Researcher: The target is a DUF3509 domain-containing protein: MSIQHRTQDAIRTLTAAFAPFDCLIQATRKGNFSFTIVDQHGVACHSERLYPEQYDDSGKMEEVINRVRKKTLAA

The starting antibody Fv is: VH: QVQLVQSGAEVKKPGASVKVSCKASGYYAHGLIIHWVRQAPGQGLEWMGWISPSSGATNYAQKVQGRVTMTADTSTSTAYMDLRSLRSDDTAVYYCARIRFRYGESVWGQGTTVTVSS VL: DIVMTQTPLSLSVTPGQPASISCKSSQSFLEFYGPNSLYWYLQKPGQPPQLLIYEVSKRASGVPDRFSGSGSGTDFTLKISRVEAEDVGIYYCMQALMLPLTFGQGTKVEIK

Modelled complex:
Amino acid sequence: MSIQHRTQDAIRTLTAAFAPFDCLIQATRKGNFSFTIVDQHGVACHSERLYPEQYDDSGKMEEVINRVRKKTLAA
Amino acid sequence: QVQLVQSGAEVKKPGASVKVSCKASGYYAHGLIIHWVRQAPGQGLEWMGWISPSSGATNYAQKVQGRVTMTADTSTSTAYMDLRSLRSDDTAVYYCARIRFRYGESVWGQGTTVTVSS
Amino acid sequence: DIVMTQTPLSLSVTPGQPASISCKSSQSFLEFYGPNSLYWYLQKPGQPPQLLIYEVSKRASGVPDRFSGSGSGTDFTLKISRVEAEDVGIYYCMQALMLPLTFGQGTKVEIK
Repeated sequence: MSIQHRTQDAIRTLTAAFAPFDCLIQATRKGNFSFTIVDQHGVACHSERLYPEQYDDSGKMEEVINRVRKKTLAA
Repeated sequence: QVQLVQSGAEVKKPGASVKVSCKASGYYAHGLIIHWVRQAPGQGLEWMGWISPSSGATNYAQKVQGRVTMTADTSTSTAYMDLRSLRSDDTAVYYCARIRFRYGESVWGQGTTVTVSS
Repeated sequence: DIVMTQTPLSLSVTPGQPASISCKSSQSFLEFYGPNSLYWYLQKPGQPPQLLIYEVSKRASGVPDRFSGSGSGTDFTLKISRVEAEDVGIYYCMQALMLPLTFGQGTKVEIK
């Protein structure tokens, strides 16, 4: 599976995890990307960069999602 | 409900800089992510970047990276776009916009015409 | 960057007749969850852009039902069932799958 395909899968997973909040994605080289979670009012709640080492591992990806959910749900 | 009001038209010489303001009013005005989009005469729309006033985070389009600085003043609910080292091809109408993609909301300022001429 | 390509670039329509605008992306939307990050804007003469359609097929608040959007993958369409004089302007598709946000070149719609 290409790095491009794995990156797209990771983005898909993040976007689904934080619906209905907007998830703004900026891809960088070699599968790195940044994401920003935006709440229902249009206010940015969280920004983070992810690397293949994080999103190719389902356990690490789950930890990222859970940590960010705890932060964004407080808002 | 949200309104965006921009500063007035600017005329500049090549090599100068311009700073466009965008004041938000209405519900949650002080923390809104603001996108900047420009439109050269007779041309389409070109996204320049966005700023989060609450965190100061920015994201710039590659074409303007290094020449643009986006800032915000949360106490006045005003976002700013500063473009440096102006060239004639920077002549455009500059818009600020609040976009809530999943909620189908898009609010744009009235636009600021920036003319760069020798 | 995801490139959005519109056809036609110009369209002259007799009032009351249908119009159709195509938007094609350089990258398939099917590869992303929430694959509907395709938007249509209308820019009337002298005005900023206004949102018509979000998420491929959903009409923004206040948009008449003569406007409809459809499509998937790389191919998307905006249809106007009966063009009216107030529909004159330039139509843009926009993708929000990834930054930078990118727009099609625009389709100018005129009344014959």

Where do they meet?

Modeller: The structures and binding effects I describe, however plausible, are predictions rather than measurements. Numbering is sequential along each chain, and residues without a VH or VL label are the target's. VH covers the Q40 to A44 loop, the A19 to F21 loop and the strand carrying D22, L24 and Q26. VL pairs with that strand's backbone at I25 and rests against the helix at Q8 and R12.

Researcher: The first step is VH I99F, at a CDR-H3 isoleucine that only grazes D22. How does its affinity compare with the start?

Modeller: It is predicted to outperform the start and becomes the incumbent, the design on which the next mutation is made. Phenylalanine also only grazes D22, so target contacts don't explain the gain.

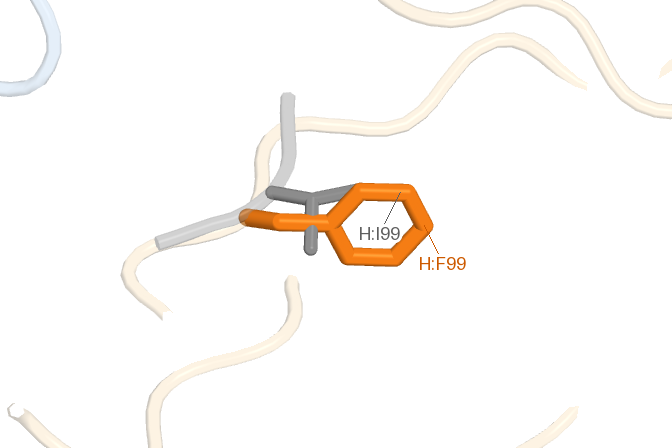
VH I99F is shown with the old side chain gray and the new one orange; target residues, blue in close-ups, are too distant to appear here. The close-ups each come from a single predicted structure, whose polar contacts are dashed; the text follows the consensus of the predictions, so the two can differ.

Researcher: VL L97, in CDR-L3, lightly brushes I25. How does VL L97I affect the favourability of binding?

Modeller: Computed binding is essentially unaffected, so leucine stays. Isoleucine makes the same marginal contact, which may be why the different branching matters little.

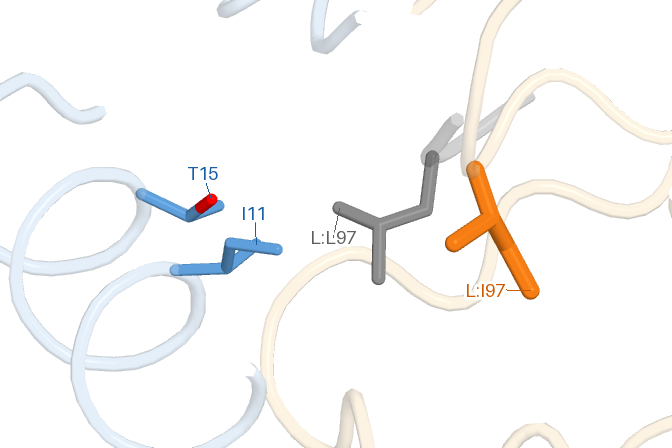
VL L97I is shown with target residues I11 and T15.

Researcher: VH I33, in CDR-H1, sits against V38 and A44 and shares a backbone hydrogen bond with G42. How would a binder carrying VH I33L fare?

Modeller: Likely better, by the prediction, and it becomes the incumbent. Leucine keeps the G42 bond but leans on L24 instead. Branching farther from the backbone may help it reach that hydrophobic strand residue.

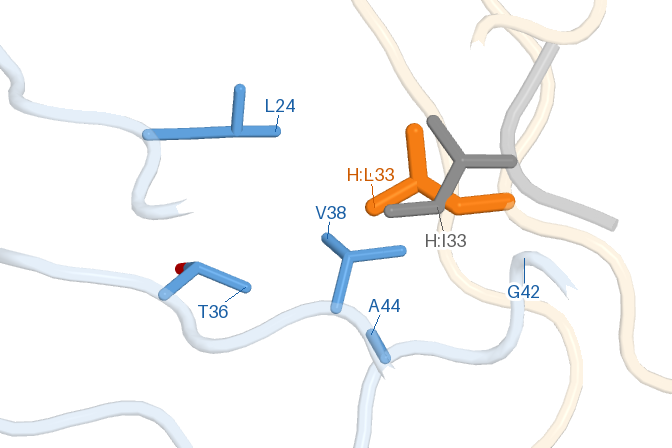
VH I33L is shown among target residues L24, T36, V38, G42 and A44.

Researcher: VH F101, in CDR-H3, lies against D22 and L24, with its backbone bonded to D22. Does VH F101R strengthen or weaken the complex?

Modeller: It greatly weakens the modelled complex and is dropped. No reliable binding arrangement emerges, so its contacts are unknown. Plausibly, a flexible, charged side chain is a poor cover for L24, even with acidic D22 nearby.

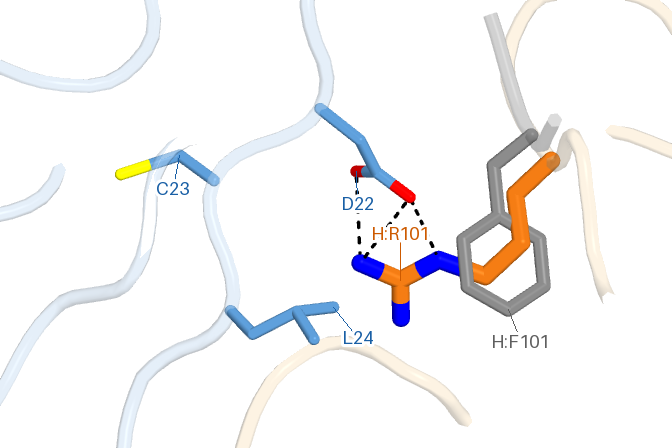
VH F101R is shown with target residues D22, C23 and L24.

Researcher: In the incumbent, VH Y28 of CDR-H1 hydrogen-bonds to H41 and touches both H41 and V43. Would VH Y28P raise or lower binding?

Modeller: Neither; expected binding is about the same, and tyrosine stays. Proline still touches H41, suggesting that the hydrogen bond and V43 contact add little.

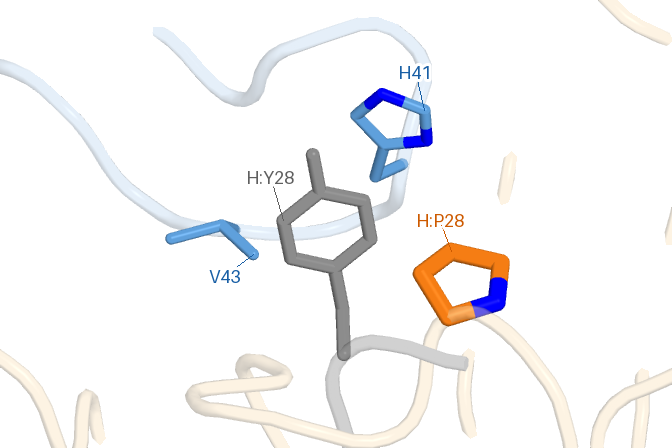
VH Y28P is shown beside target residues H41 and V43.

Researcher: VH L32, in CDR-H1, rests on G42, while VH F101 covers D22 and L24. Does VH L32K + VH F101M reduce affinity?

Modeller: Yes, predicted affinity decreases, and the pair is dropped. Lysine touches H41 and G42 and bonds to the H41 backbone, while methionine keeps phenylalanine's contacts. However, VH Y28 loses its packing against H41, and VH R98 its bond to that residue's backbone. Lysine may displace these neighbours, or methionine may cover L24 less well; the effects aren't separated.

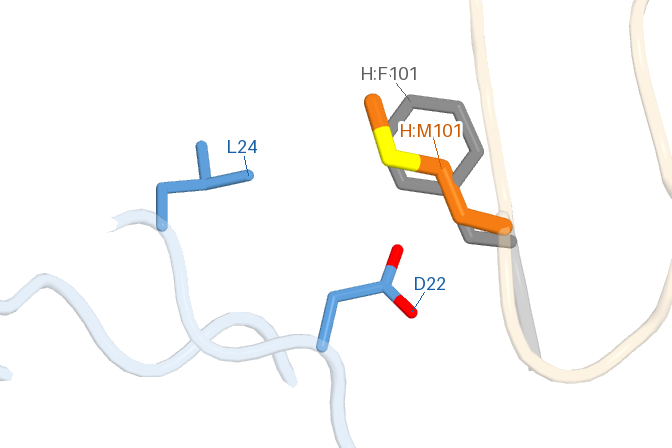
VH F101M is shown with target residues D22 and L24.

Researcher: VH R102, in CDR-H3, bonds to the backbones of T15 and F21, lies along A19 and P20, and bonds through its own backbone to D22. How does VH R102Y compare with the incumbent?

Modeller: It matches it closely in predicted affinity, so arginine stays. Tyrosine retains the A19, P20 and D22 contacts but loses the T15 and F21 bonds, and VL Y33 comes off R12. Packing and the backbone bond may be what matter most here.

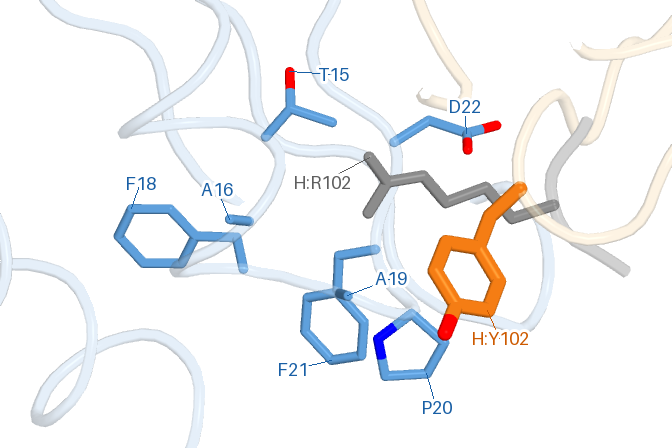
VH R102Y is shown with target residues including T15, A19, P20, F21 and D22.

Researcher: VH Y28 contacts H41 and V43, and VH N59, in CDR-H2, hydrogen-bonds to Q26. What does VH Y28N + VH N59Y do to the favourability of binding?

Modeller: It goes down in the prediction, so neither is kept. The new residues touch H41 and Q26 respectively, without hydrogen bonds. Since proline is tolerated at VH 28, the lost Q26 bond is a reasonable suspect, though no variant isolates it.

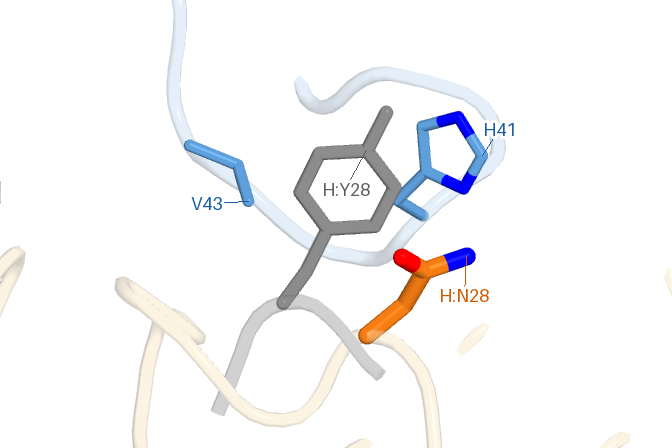
VH Y28N is shown beside target residues H41 and V43.

Researcher: VH R100, in CDR-H3, hydrogen-bonds to the Q40 backbone. Were the binder to carry VH R100N, how would it fare?

Modeller: It is expected to bind less well, so the incumbent stands. Asparagine also bonds to that backbone, leaving the loss unexplained by contacts. Arginine's reach or positive charge may matter near acidic D22 and D39.

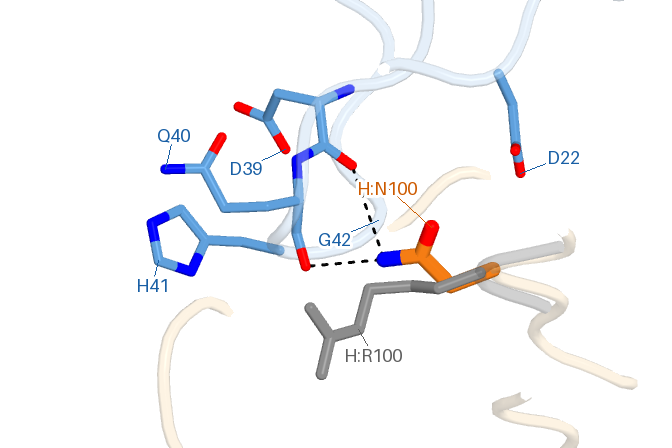
VH R100N is shown with target residues D22 and D39 to G42.

Researcher: VH W50, in CDR-H2, presses against L24 and T36, and VH R102 contacts T15 and A19 to D22. Does VH W50I + VH R102K strengthen or weaken the complex?

Modeller: It sharply weakens predicted binding and is dropped. The variant cannot be placed on the target with confidence. Isoleucine may leave a gap where the broad tryptophan ring sits, but lysine could also contribute, as neither mutation appears alone.

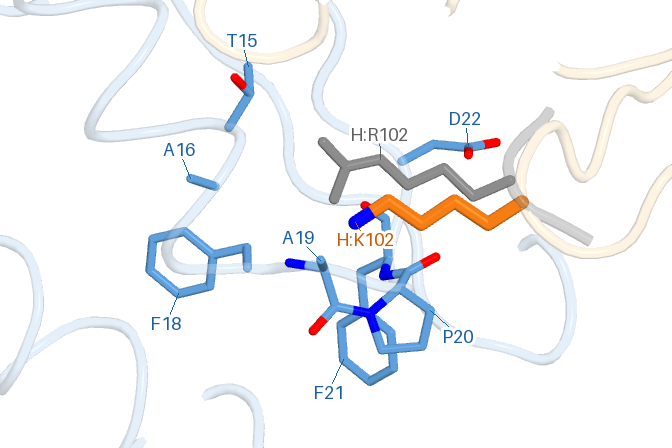
VH R102K, overlaid on the incumbent's pose, is shown with target residues including T15, A19, P20, F21 and D22.

Researcher: VH S52, in CDR-H2, skims A44, and VL Y33, in CDR-L1, rests against R12. Would VH S52A + VL Y33K raise or lower binding?

Modeller: Neither; computed binding hardly moves, and the incumbent stays. Alanine still skims A44, lysine scarcely reaches R12, and VH R102 loses its F21 bond. These contacts seem peripheral, unless opposing effects cancel.

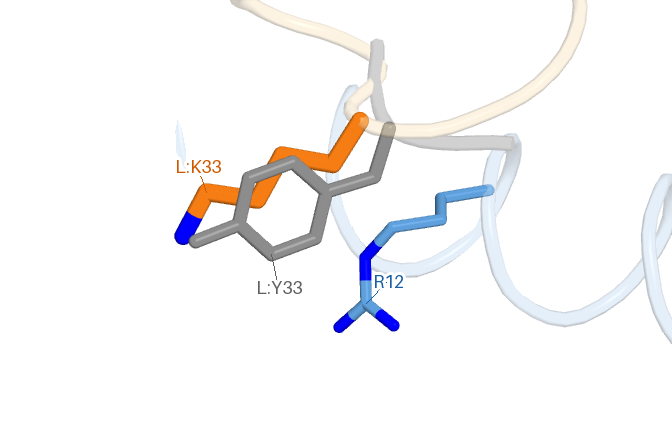
VL Y33K is shown beside target residue R12.

Researcher: Does VH R100Y, replacing the arginine bonded to the Q40 backbone, reduce affinity?

Modeller: Yes, modelled affinity decreases, and arginine stays. Tyrosine lies against Q40 without the bond. Also lost are the VH R98 bond to H41 and the packing of VH Y103 against Q40 and VL Y33 against R12. Both neutral replacements fall short, which fits a role for arginine's charge or shape.

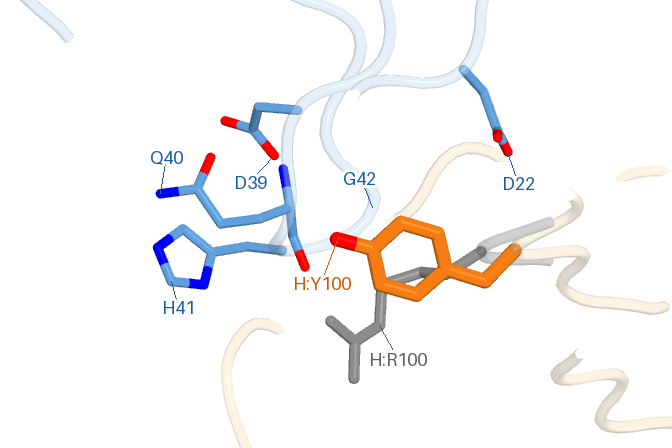
VH R100Y is shown with target residues D22 and D39 to G42.

Researcher: VH A57, in CDR-H2, has no consistent target contact, and VL M98, in CDR-L3, touches I25 and A27. How does VH A57E + VL M98L compare with the incumbent?

Modeller: It is predicted to outperform it, and both mutations are carried forward. Glutamate reaches S47 and forms a hydrogen bond, while leucine keeps I25 but gives up A27. The added bond, a less flexible hydrophobic side chain against I25, or both could account for the gain.

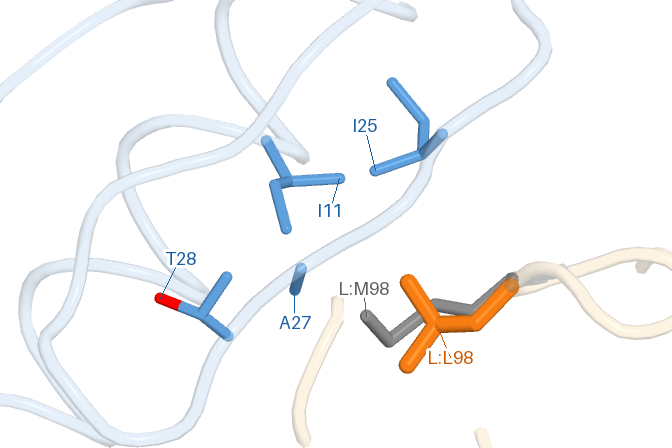
VL M98L is shown with target residues I11, I25, A27 and T28.

Researcher: VH L33 leans on L24 and pairs with the G42 backbone. How does the reversion VH L33I affect the favourability of binding?

Modeller: Computed favourability goes down, so leucine stays. Isoleucine keeps the G42 bond and returns to V38 and A44. Leucine is thus preferred in both backgrounds, probably for its fit against L24.

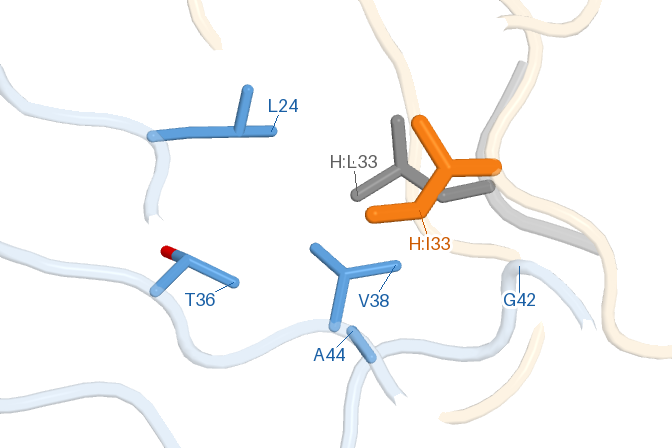
VH L33I is shown among target residues L24, T36, V38, G42 and A44.

Researcher: VH Y28 now touches and hydrogen-bonds to H41. How would a binder carrying VH Y28A fare?

Modeller: Its predicted binding is on par with the incumbent, which stays. Alanine hardly reaches H41, again suggesting that this side chain contributes little.

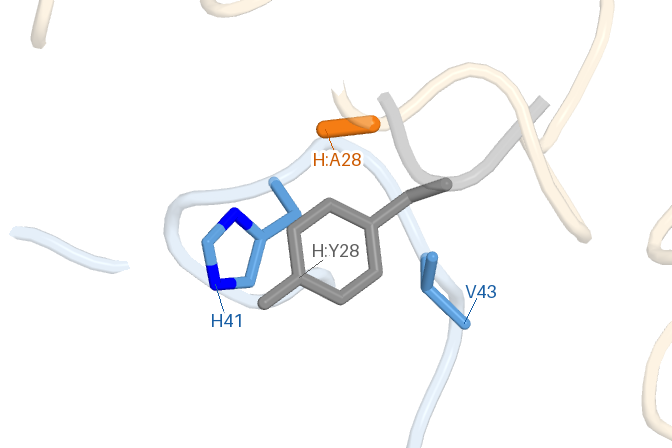
VH Y28A is shown beside target residues H41 and V43.

Researcher: Which design is best overall?

Modeller: The one carrying VH I33L + VH A57E + VH I99F + VL M98L. It is predicted to bind far better than the start, with a confidently modelled interface. Its sequence is: VH: QVQLVQSGAEVKKPGASVKVSCKASGYYAHGLLIHWVRQAPGQGLEWMGWISPSSGETNYAQKVQGRVTMTADTSTSTAYMDLRSLRSDDTAVYYCARFRFRYGESVWGQGTTVTVSS VL: DIVMTQTPLSLSVTPGQPASISCKSSQSFLEFYGPNSLYWYLQKPGQPPQLLIYEVSKRASGVPDRFSGSGSGTDFTLKISRVEAEDVGIYYCMQALLLPLTFGQGTKVEIK

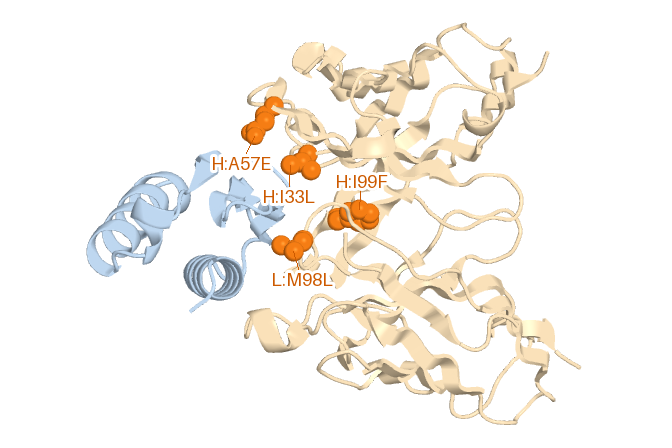
The final complex is shown with the target pale blue, the binder pale orange and side chains that differ from the start as orange spheres.

Researcher: What does this target want from a binder?

Modeller: The predictions favour hydrophobic cover around L24, from leucine at VH 33 and the aromatic rings of VH W50 and VH F101. Backbone hydrogen bonds frame that patch: VH L33 to G42, VH F101 and VH R102 to D22, and VL L99 to I25. They also favour arginine at VH 100 beside Q40, and phenylalanine at VH 99 despite its minimal target contact. Glutamate at VH 57, facing S47, and leucine at VL 98, facing I25, are supported as a pair.

VH 28 accepts proline or alanine, VH 102 tyrosine, and VL 97 isoleucine. The predictions argue strongly against arginine at VH 101, and also against isoleucine at VH 33 and asparagine or tyrosine at VH 100. Keeping VH L32, VH W50 and VH N59 looks prudent, though that evidence comes only from paired mutations.